# Antibody mutations against UPF0102 protein BWY32_03497

Target, bacterial UPF0102 protein BWY32_03497: MKPYNTEADLITDGGLIYTVLARGKNMNKKELGSAGENLAENYLALNKFKILKKNYRTRFGEIDIIAFKENTIFFFEVKTRKSSNYGFANEAVNRLKLNRIMNTALRYINENKQISRFNMNFSLIAIQIEAGEIDIKIIPMN

Starting antibody Fv, numbered sequentially along each chain: VH: QVQLQESGPGLVKPSETLSLTCTVSGGSINSEYYYWTWIRQSPGKGLEWIGHIYYSGSTNYNPSLKSRLTISIDTSKTQFSLKLSSVTAADTAIYYCVRTSLLGIFTIWGQGTMVTVSS VL: DIQMTQSPSSLSASVGDRVTITCQASQDIGDELNWYQQKPGKAPKLLIYDADDLKTGVPSRFSGSGSGTDFTFTISSLQPEDIATYFCQHSDSRSAAFGGGTKVEIK

Predicted structure:
């Protein structure tokens, strides 16, 4: 039995999240950020990452996604931009932001000491949407 | 960069089946963010949307062509194809394959291939 | 089905002139309208999406406006390289419709 009068129901969750993001011309920062994080989660799952934690927050900072792949724990920040000419290069290289994320990651590791033996990676998931094009990149912060 | 290239016979006899293949290079056809689309343009006339396919195999067709039309995708070969049966001179056109966003923006076009229907 | 009525079908203008092309949709389509440029022997190229958003890399002399049923495409100062046919296009997730095209020539 096909629900064919709703062709959007035949596309993946990632496709649906994309259409919401792309249509939202007047989307506020919270909505854009939330949709971007959902898209990043879907992207990571499709790329064989195991999601360990989302929106991990301490009084000293926050990490959008914590994930595992191939003996490495990844601590991700997610940024989404629409119609940007300069990309995310300047946003990915910020020592104060990296220090906050590293300190927050140490607290996560302290709460989950079994993962301390794995490699650690700090990265930006950069999502760019323009003119029907989407680009998703993982950019190391260190 | 993703590139699309049409291939197939440039001459097709009336009543036969027009068959074209689009080869996608520089990226994956298994994208959840795009449709894979056929568009044609008659000499001296405007553009006509034929239909599209999602990587899952789901299709939408122009109602005027639907009864004669099949669009298929082969993810292992990074290709999608067009078959249009029972062609007439009215099917003579430049055929384009196009990567289309889920919102219907035609983002990347092939070069186009001329198909003439003639005896 | 949504039909797009584009006018004029052709025009001639001098270098530096302001050029205006219109599209009318048979029903309210919000801002779901795109503009393409097609030079002879080439595939169409996206210039403007969602009625008024200029694609990155497209010269600023190109602009779009409108919403609902009436849309306008403008070249503020026509250049020799703008000789082309211009198309409006509406689509949603399941279909697409094109305007008939406007051939722009230099006098």
């Amino acid at each position: 039995m096909k629900p064919y009068n709703t062709e959007a129901d035949l596309i993946t969750d990632g496709g649906l999240i994309y259409t919401v993001l792309a249509r939202g011309k007047n989307m506020n920062k919270k909505e854009l950020g939330s949709a971007g994080e959902n898209l990043a989660e879907n992207y990571l799952a499709l790329n064989k990452f195991k999601i360990l934690k989302k929106n991990y927050r301490t009084r000293f900072g926050e990490i959008d996604i914590i994930a595992f792949k191939e003996n490495t724990i990844f601590f991700f920040e997610v940024k989404t931009r629409k119609s940007s000419n300069y990309g995310f290069a300047n946003e990915a290289v910020n020592r104060l932001k990296l220090n906050r994320i590293m300190n927050t990651a140490l607290r996560y590791i302290n709460e989950n000491k079994q993962i301390s033996r794995f490699n650690m990676n700090f990265s930006l998931i950069a999502i760019q949407i323009e003119a029907g094009e989407i680009d998703i990149k993982i950019i190391p912060m260190n | 960069q993703v590139q699309l290239q049409e291939s197939g016979p440039g001459l097709v006899k009336p009543s036969e089946t027009l068959s074209l293949t689009c080869t996608v290079s520089g990226g994956s056809i298994n994208s959840e963010y795009y449709y894979w689309t056929w568009i044609r343009q008659s000499p001296g006339k405007g553009l006509e949307w034929i239909g599209h396919i999602y990587y899952s195999g789901s299709t939408n067709y122009n109602p005027s062509l639907k009864s004669r039309l099949t669009i298929s995708i082969d993810t292992s070969k990074t290709q999608f194809s067009l078959k249009l049966s029972s062609v007439t001179a009215a099917d003579t056109a430049i055929y384009y394959c196009v990567r289309t966003s889920l919102l219907g923006i035609f983002t990347i076009w092939g070069q186009g291939t001329m198909v003439t229907v003639s005896s | 089905d949504i039909q797009m009525t584009q006018s004029p079908s052709s025009l001639s203008a001098s270098v530096g002139d302001r050029v205006t092309i219109t599209c009318q949709a048979s029903q309210d389509i919000g801002d779901e309208l795109n503009w393409y440029q097609q030079k002879p022997g080439k595939a169409p190229k996206l210039l403007i999406y969602d009625a008024d958003d200029l694609k990155t890399g497209v010269p600023s002399r190109f602009s779009g406006s409108g919403s609902g049923t009436d849309f306008t495409f403008t070249i503020s100062s026509l250049q020799p390289e703008d000789i082309a046919t211009y198309f409006c296009q509406h689509s949603d997730s399941r279909s697409a419709a094109f305007g008939g095209g406007t051939k722009v020539e230099i006098k």

All structures and binding effects here are model predictions, and experiments might show otherwise.

## Heavy-chain S101->K

Q: Is the S101->K variant predicted to be less sticky toward the target?

A: Yes, far less. In CDR-H3, S101 rests against target G132, whereas the lysine variant yields no reliable binding pose. A close approach to glycine may leave no room for a long, charged side chain.

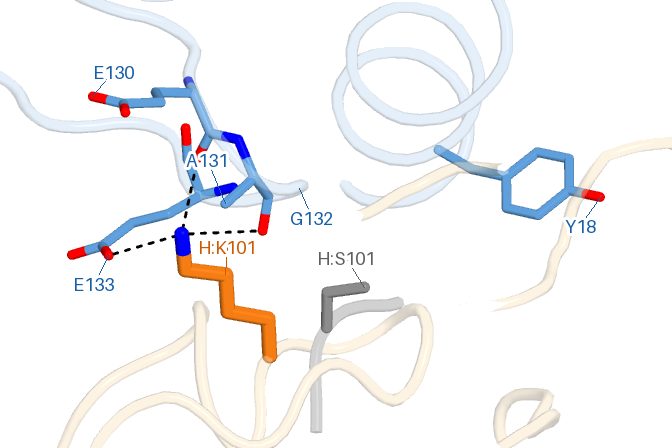
Heavy-chain S101->K near target G132 and E133, with the old side chain gray, the new one orange and target residues blue. Only one of the repeated predictions is pictured each time, with dashes for its possible hydrogen bonds; the text follows the consensus of the predictions, so the two can differ.

## Light-chain D31->A

Q: What's the predicted binding verdict on D31->A?

A: Unfavorable: weaker binding is expected. D31 in CDR-L1 forms a salt bridge with target K25. Uncharged alanine makes no lasting contact, so the lost charge pairing probably accounts for the decline.

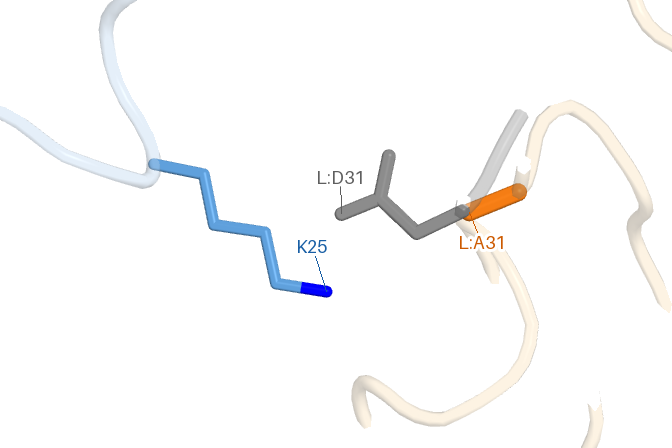
Light-chain D31->A with target K25.

## Heavy-chain T59->W

Q: In short, what is the expected effect of T59->W on binding?

A: It is expected to enhance binding, and this variant becomes the incumbent. T59 in CDR-H2 only grazes target E7, while tryptophan lies against target T6. Heavy-chain E32 also gains a hydrogen bond to the target G14 backbone, and heavy-chain Y54 gains packing against target T12. The larger ring's reach and these neighboring adjustments may both contribute.

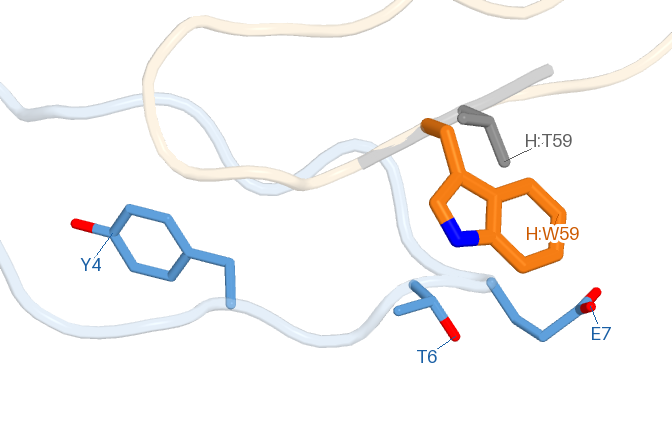
Heavy-chain T59->W with target Y4, T6 and E7.

## Heavy-chain Y35->H

Q: Is tighter or looser binding predicted after Y35->H?

A: Neither, really, so the incumbent stays. Y35 in CDR-H1 just brushes target I11, and histidine instead hydrogen-bonds to target D9. The new bond may merely replace bonds that both groups could make with water.

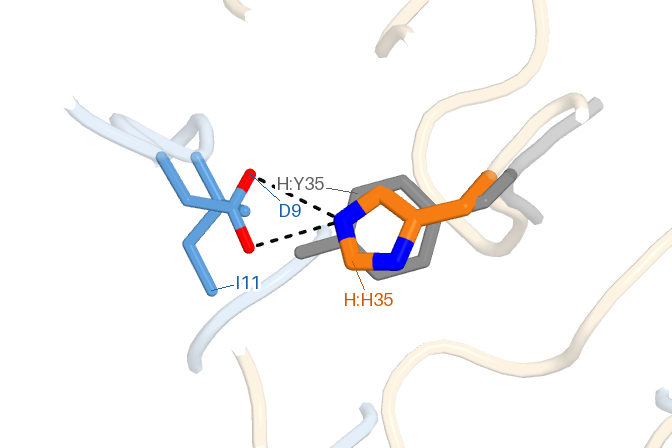
Heavy-chain Y35->H with target D9 and I11.

## Light-chain D50->N

Q: Is D50->N tolerated without loss of predicted affinity?

A: Yes, with predicted affinity about unchanged, and the incumbent stays. D50 in CDR-L2 lies against target K25 and hydrogen-bonds to it through its own backbone. Asparagine bonds to target R23 instead. Light-chain D31 gains a salt bridge to R23, and heavy-chain W59 bonds to the backbone of target N5 and T6, all without net benefit.

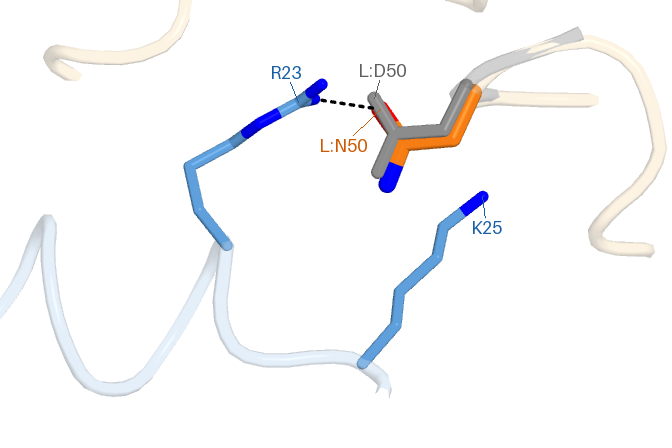
Light-chain D50->N with target R23 and K25.

## Heavy-chain L103->S

Q: What binding outcome is expected for L103->S relative to the incumbent?

A: Likely much impaired. L103 in CDR-H3 covers target T19, A22 and R23 on a helix. Serine keeps only R23, adding a hydrogen bond from its own backbone. Heavy-chain E32 also loses target G14 and L46, and new packing at target E130 and E133 does not compensate. The helix face appears to need leucine's nonpolar bulk.

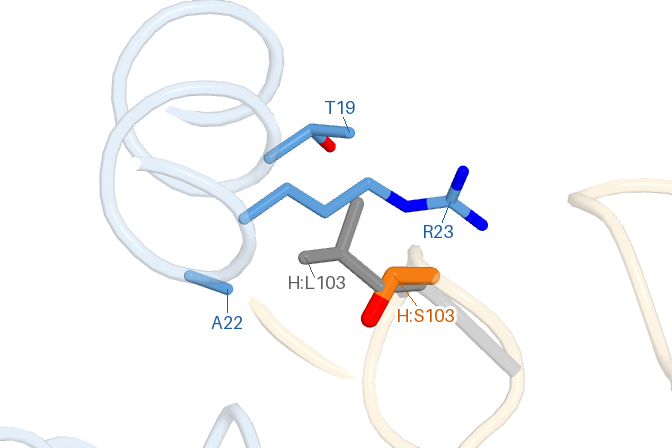
Heavy-chain L103->S with target T19, A22 and R23.

## Heavy-chain Y35->T

Q: Does Y35->T make the modelled binder less sticky?

A: No, it is predicted to be about equally sticky, and the incumbent stays. Threonine trades the glancing contact with target I11 for packing against target Y4, while heavy-chain Y54 loses its bond to the target T12 backbone. With histidine also neutral, this CDR-H1 position seems permissive.

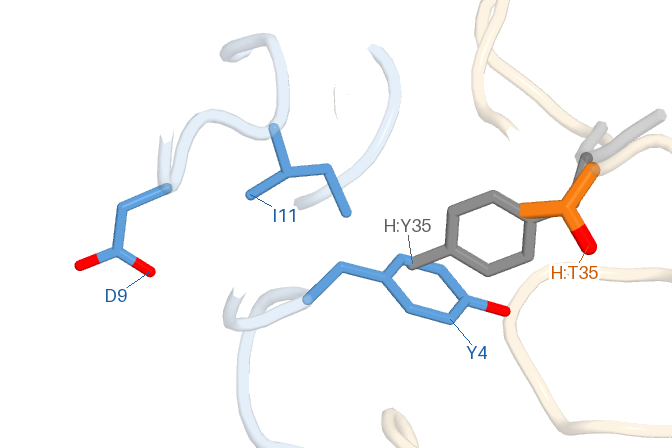
Heavy-chain Y35->T with target Y4, D9 and I11.

## Heavy-chain S58->N

Q: What's the computed binding verdict on S58->N?

A: Indifferent: no real change is predicted, and the mutation is not kept. S58 in CDR-H2 skims target A8 and L10. The longer asparagine hydrogen-bonds to the L10 backbone, but a bond to this loop may be too exposed to help.

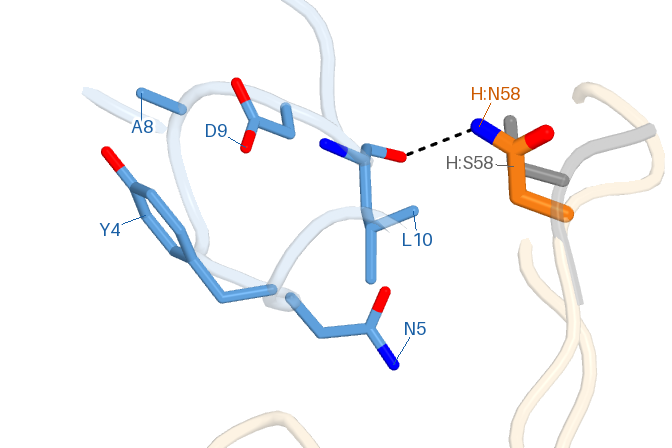
Heavy-chain S58->N with target A8, D9 and L10.

## Heavy-chain Y34->A

Q: Briefly, how is Y34->A expected to affect binding?

A: It is expected to diminish binding greatly. Y34 in CDR-H1 sits against target strand residue I134 and hydrogen-bonds to its backbone. Alanine does neither. Although heavy-chain E32 gains packing against target T12, heavy-chain I105 and T107 lose target G132, suggesting that the tyrosine also helps seat CDR-H3.

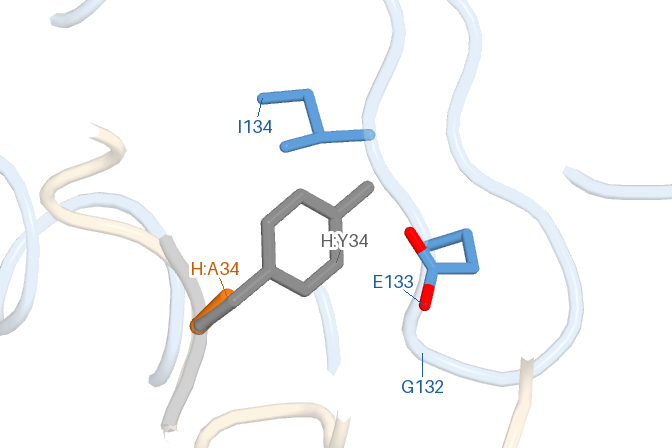
Heavy-chain Y34->A with target G132, E133 and I134.

## Heavy-chain I108->N

Q: Tighter or looser predicted binding after I108->N?

A: Tighter, so this variant, which retains T59->W, becomes the incumbent. I108 in CDR-H3 has only a faint contact with target E133, and asparagine has no persistent contact. Heavy-chain Y34 does gain packing against E133. The benefit may be indirect, as the mutated residue's own contacts do not explain it.

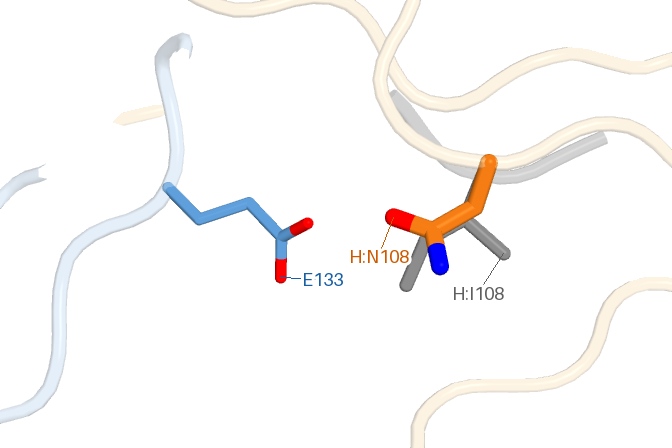
Heavy-chain I108->N with target E133.

## Heavy-chain E32->S

Q: Does predicted affinity survive E32->S?

A: No, affinity is predicted to fall. E32 in CDR-H1 hydrogen-bonds to target T12 and N42 and lies against target G14 and L46. Serine only brushes target T12, G14 and G15. It is polar too, but apparently too short to bridge these partners.

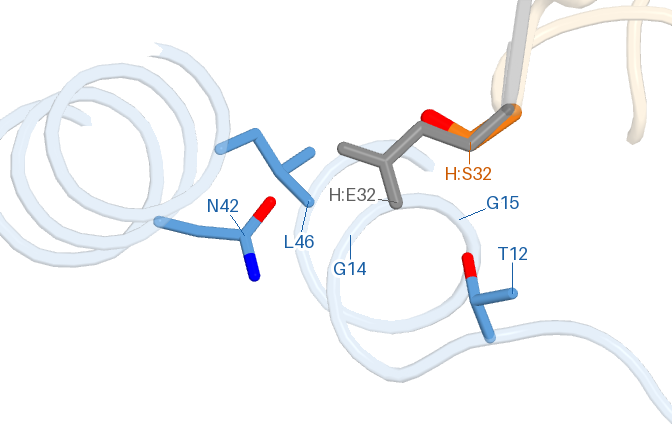
Heavy-chain E32->S with target T12, G14, G15, N42 and L46.

## Heavy-chain Y54->S

Q: How is Y54->S expected to bind compared with the incumbent?

A: Likely more weakly. Y54 in CDR-H2 presses against target I11 and T12 and hydrogen-bonds to T12's backbone and side chain. Serine holds none of these contacts, and heavy-chain Y55 loses T12 as well. A hydroxyl seems insufficient without the ring that positions it and supplies packing.

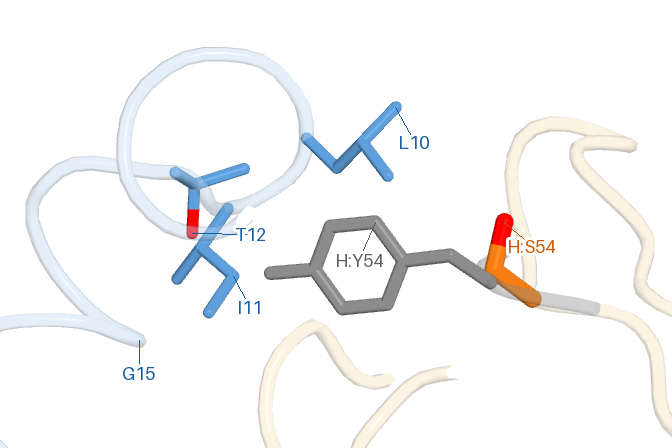
Heavy-chain Y54->S with target I11 and T12.

## Light-chain D50->N

Q: With heavy-chain N108 now present, is D50->N predicted to make the binder less sticky?

A: No, it is modelled as about equally sticky, and the incumbent stays. D50 now has no stable target contact, while asparagine bonds to target K25 through its own backbone. Heavy-chain W59 gains packing against target N5, and heavy-chain L102 against target I11. Neutral results in both backgrounds suggest that this negative charge is dispensable.

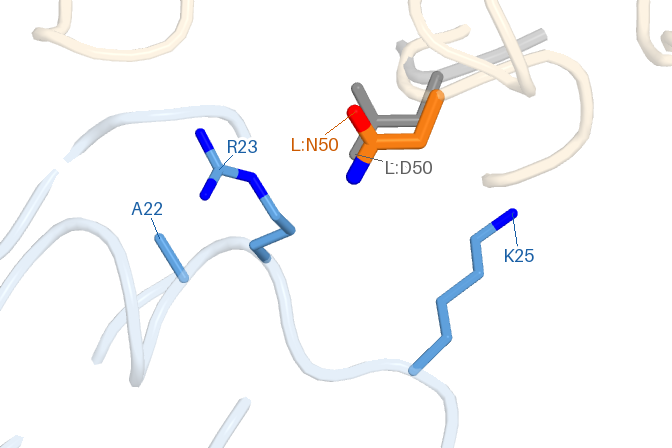
Light-chain D50->N with target A22, R23 and K25.

## Heavy-chain Y33->M

Q: What's the predicted binding verdict on Y33->M?

A: Strongly unfavorable: much weaker binding is expected. Y33 in CDR-H1 nestles among target Y18, L39, I134 and I136, where helices meet a strand. With methionine, no dependable pose emerges. Hydrophobicity alone seems insufficient, perhaps because a flexible chain cannot fill this space as a flat ring does.

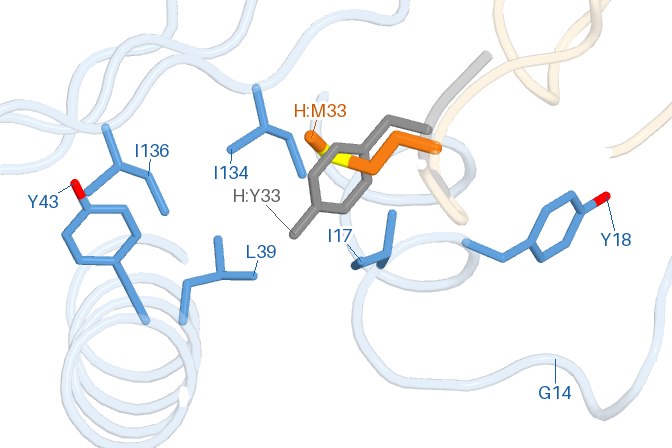
Heavy-chain Y33->M with target Y18, L39, I134 and I136.

## Heavy-chain L102->W

Q: What is the expected effect of L102->W on binding?

A: It is expected to diminish binding sharply. L102 in CDR-H3 fits against target G15, Y18 and T19, whereas the tryptophan variant cannot be placed with confidence. Leucine probably fills the hollow beside the glycine already, leaving no space for a larger ring.

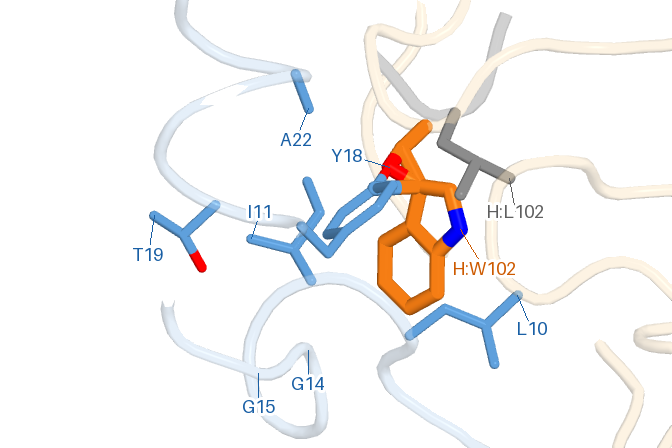
Heavy-chain L102->W with target G15, Y18 and T19.

## The final design

The best design overall carries heavy-chain T59->W + I108->N. It has a confidently modelled interface and is predicted to bind far better than the start.

Final sequence: VH: QVQLQESGPGLVKPSETLSLTCTVSGGSINSEYYYWTWIRQSPGKGLEWIGHIYYSGSWNYNPSLKSRLTISIDTSKTQFSLKLSSVTAADTAIYYCVRTSLLGIFTNWGQGTMVTVSS VL: DIQMTQSPSSLSASVGDRVTITCQASQDIGDELNWYQQKPGKAPKLLIYDADDLKTGVPSRFSGSGSGTDFTFTISSLQPEDIATYFCQHSDSRSAAFGGGTKVEIK

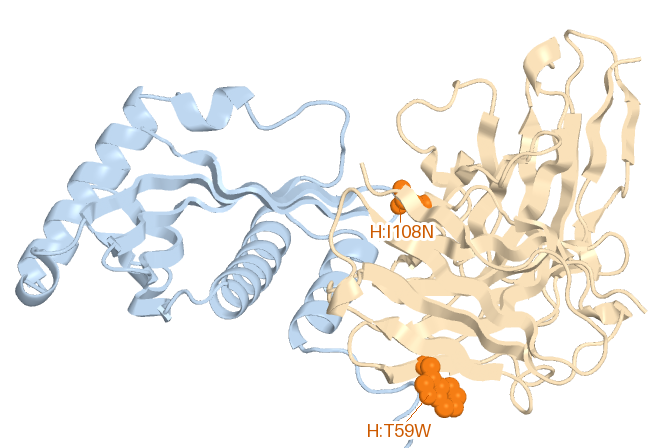
The final complex, with the target pale blue, the binder pale orange and side chains that differ from the start as orange spheres.

## What this target wants from a binder

The predictions favor an interface carried mainly by the heavy chain. They favor tyrosine at heavy-chain 33 for the hydrophobic patch of target Y18, L39, I134 and I136, at heavy-chain 34 for the strand at target I134, and at heavy-chain 54 for target I11 and T12. Heavy-chain 32 suits a long polar side chain, such as glutamate, that reaches target T12 and N42.

In CDR-H3, they favor a small residue at 101 against target G132, and leucines at 102 and 103 along the helix from target G15 to R23. Heavy-chain R99 also pairs with target E133, and light-chain R94 with target D9, though neither was varied.

At the edges, the predictions favor heavy-chain W59 and N108, although neither holds a steady contact in the final model. They also favor aspartate over alanine at light-chain 31, even though its salt bridge to target K25 is absent from that model. Heavy-chain 35 and 58 and light-chain 50 accept the polar replacements tried, without benefit.

The predictions argue against adding bulk at heavy-chain 101 or 102, shortening heavy-chain 32, 34, 54 or 103, replacing the ring at heavy-chain 33 with a flexible chain, and counting on a new peripheral hydrogen bond to strengthen binding.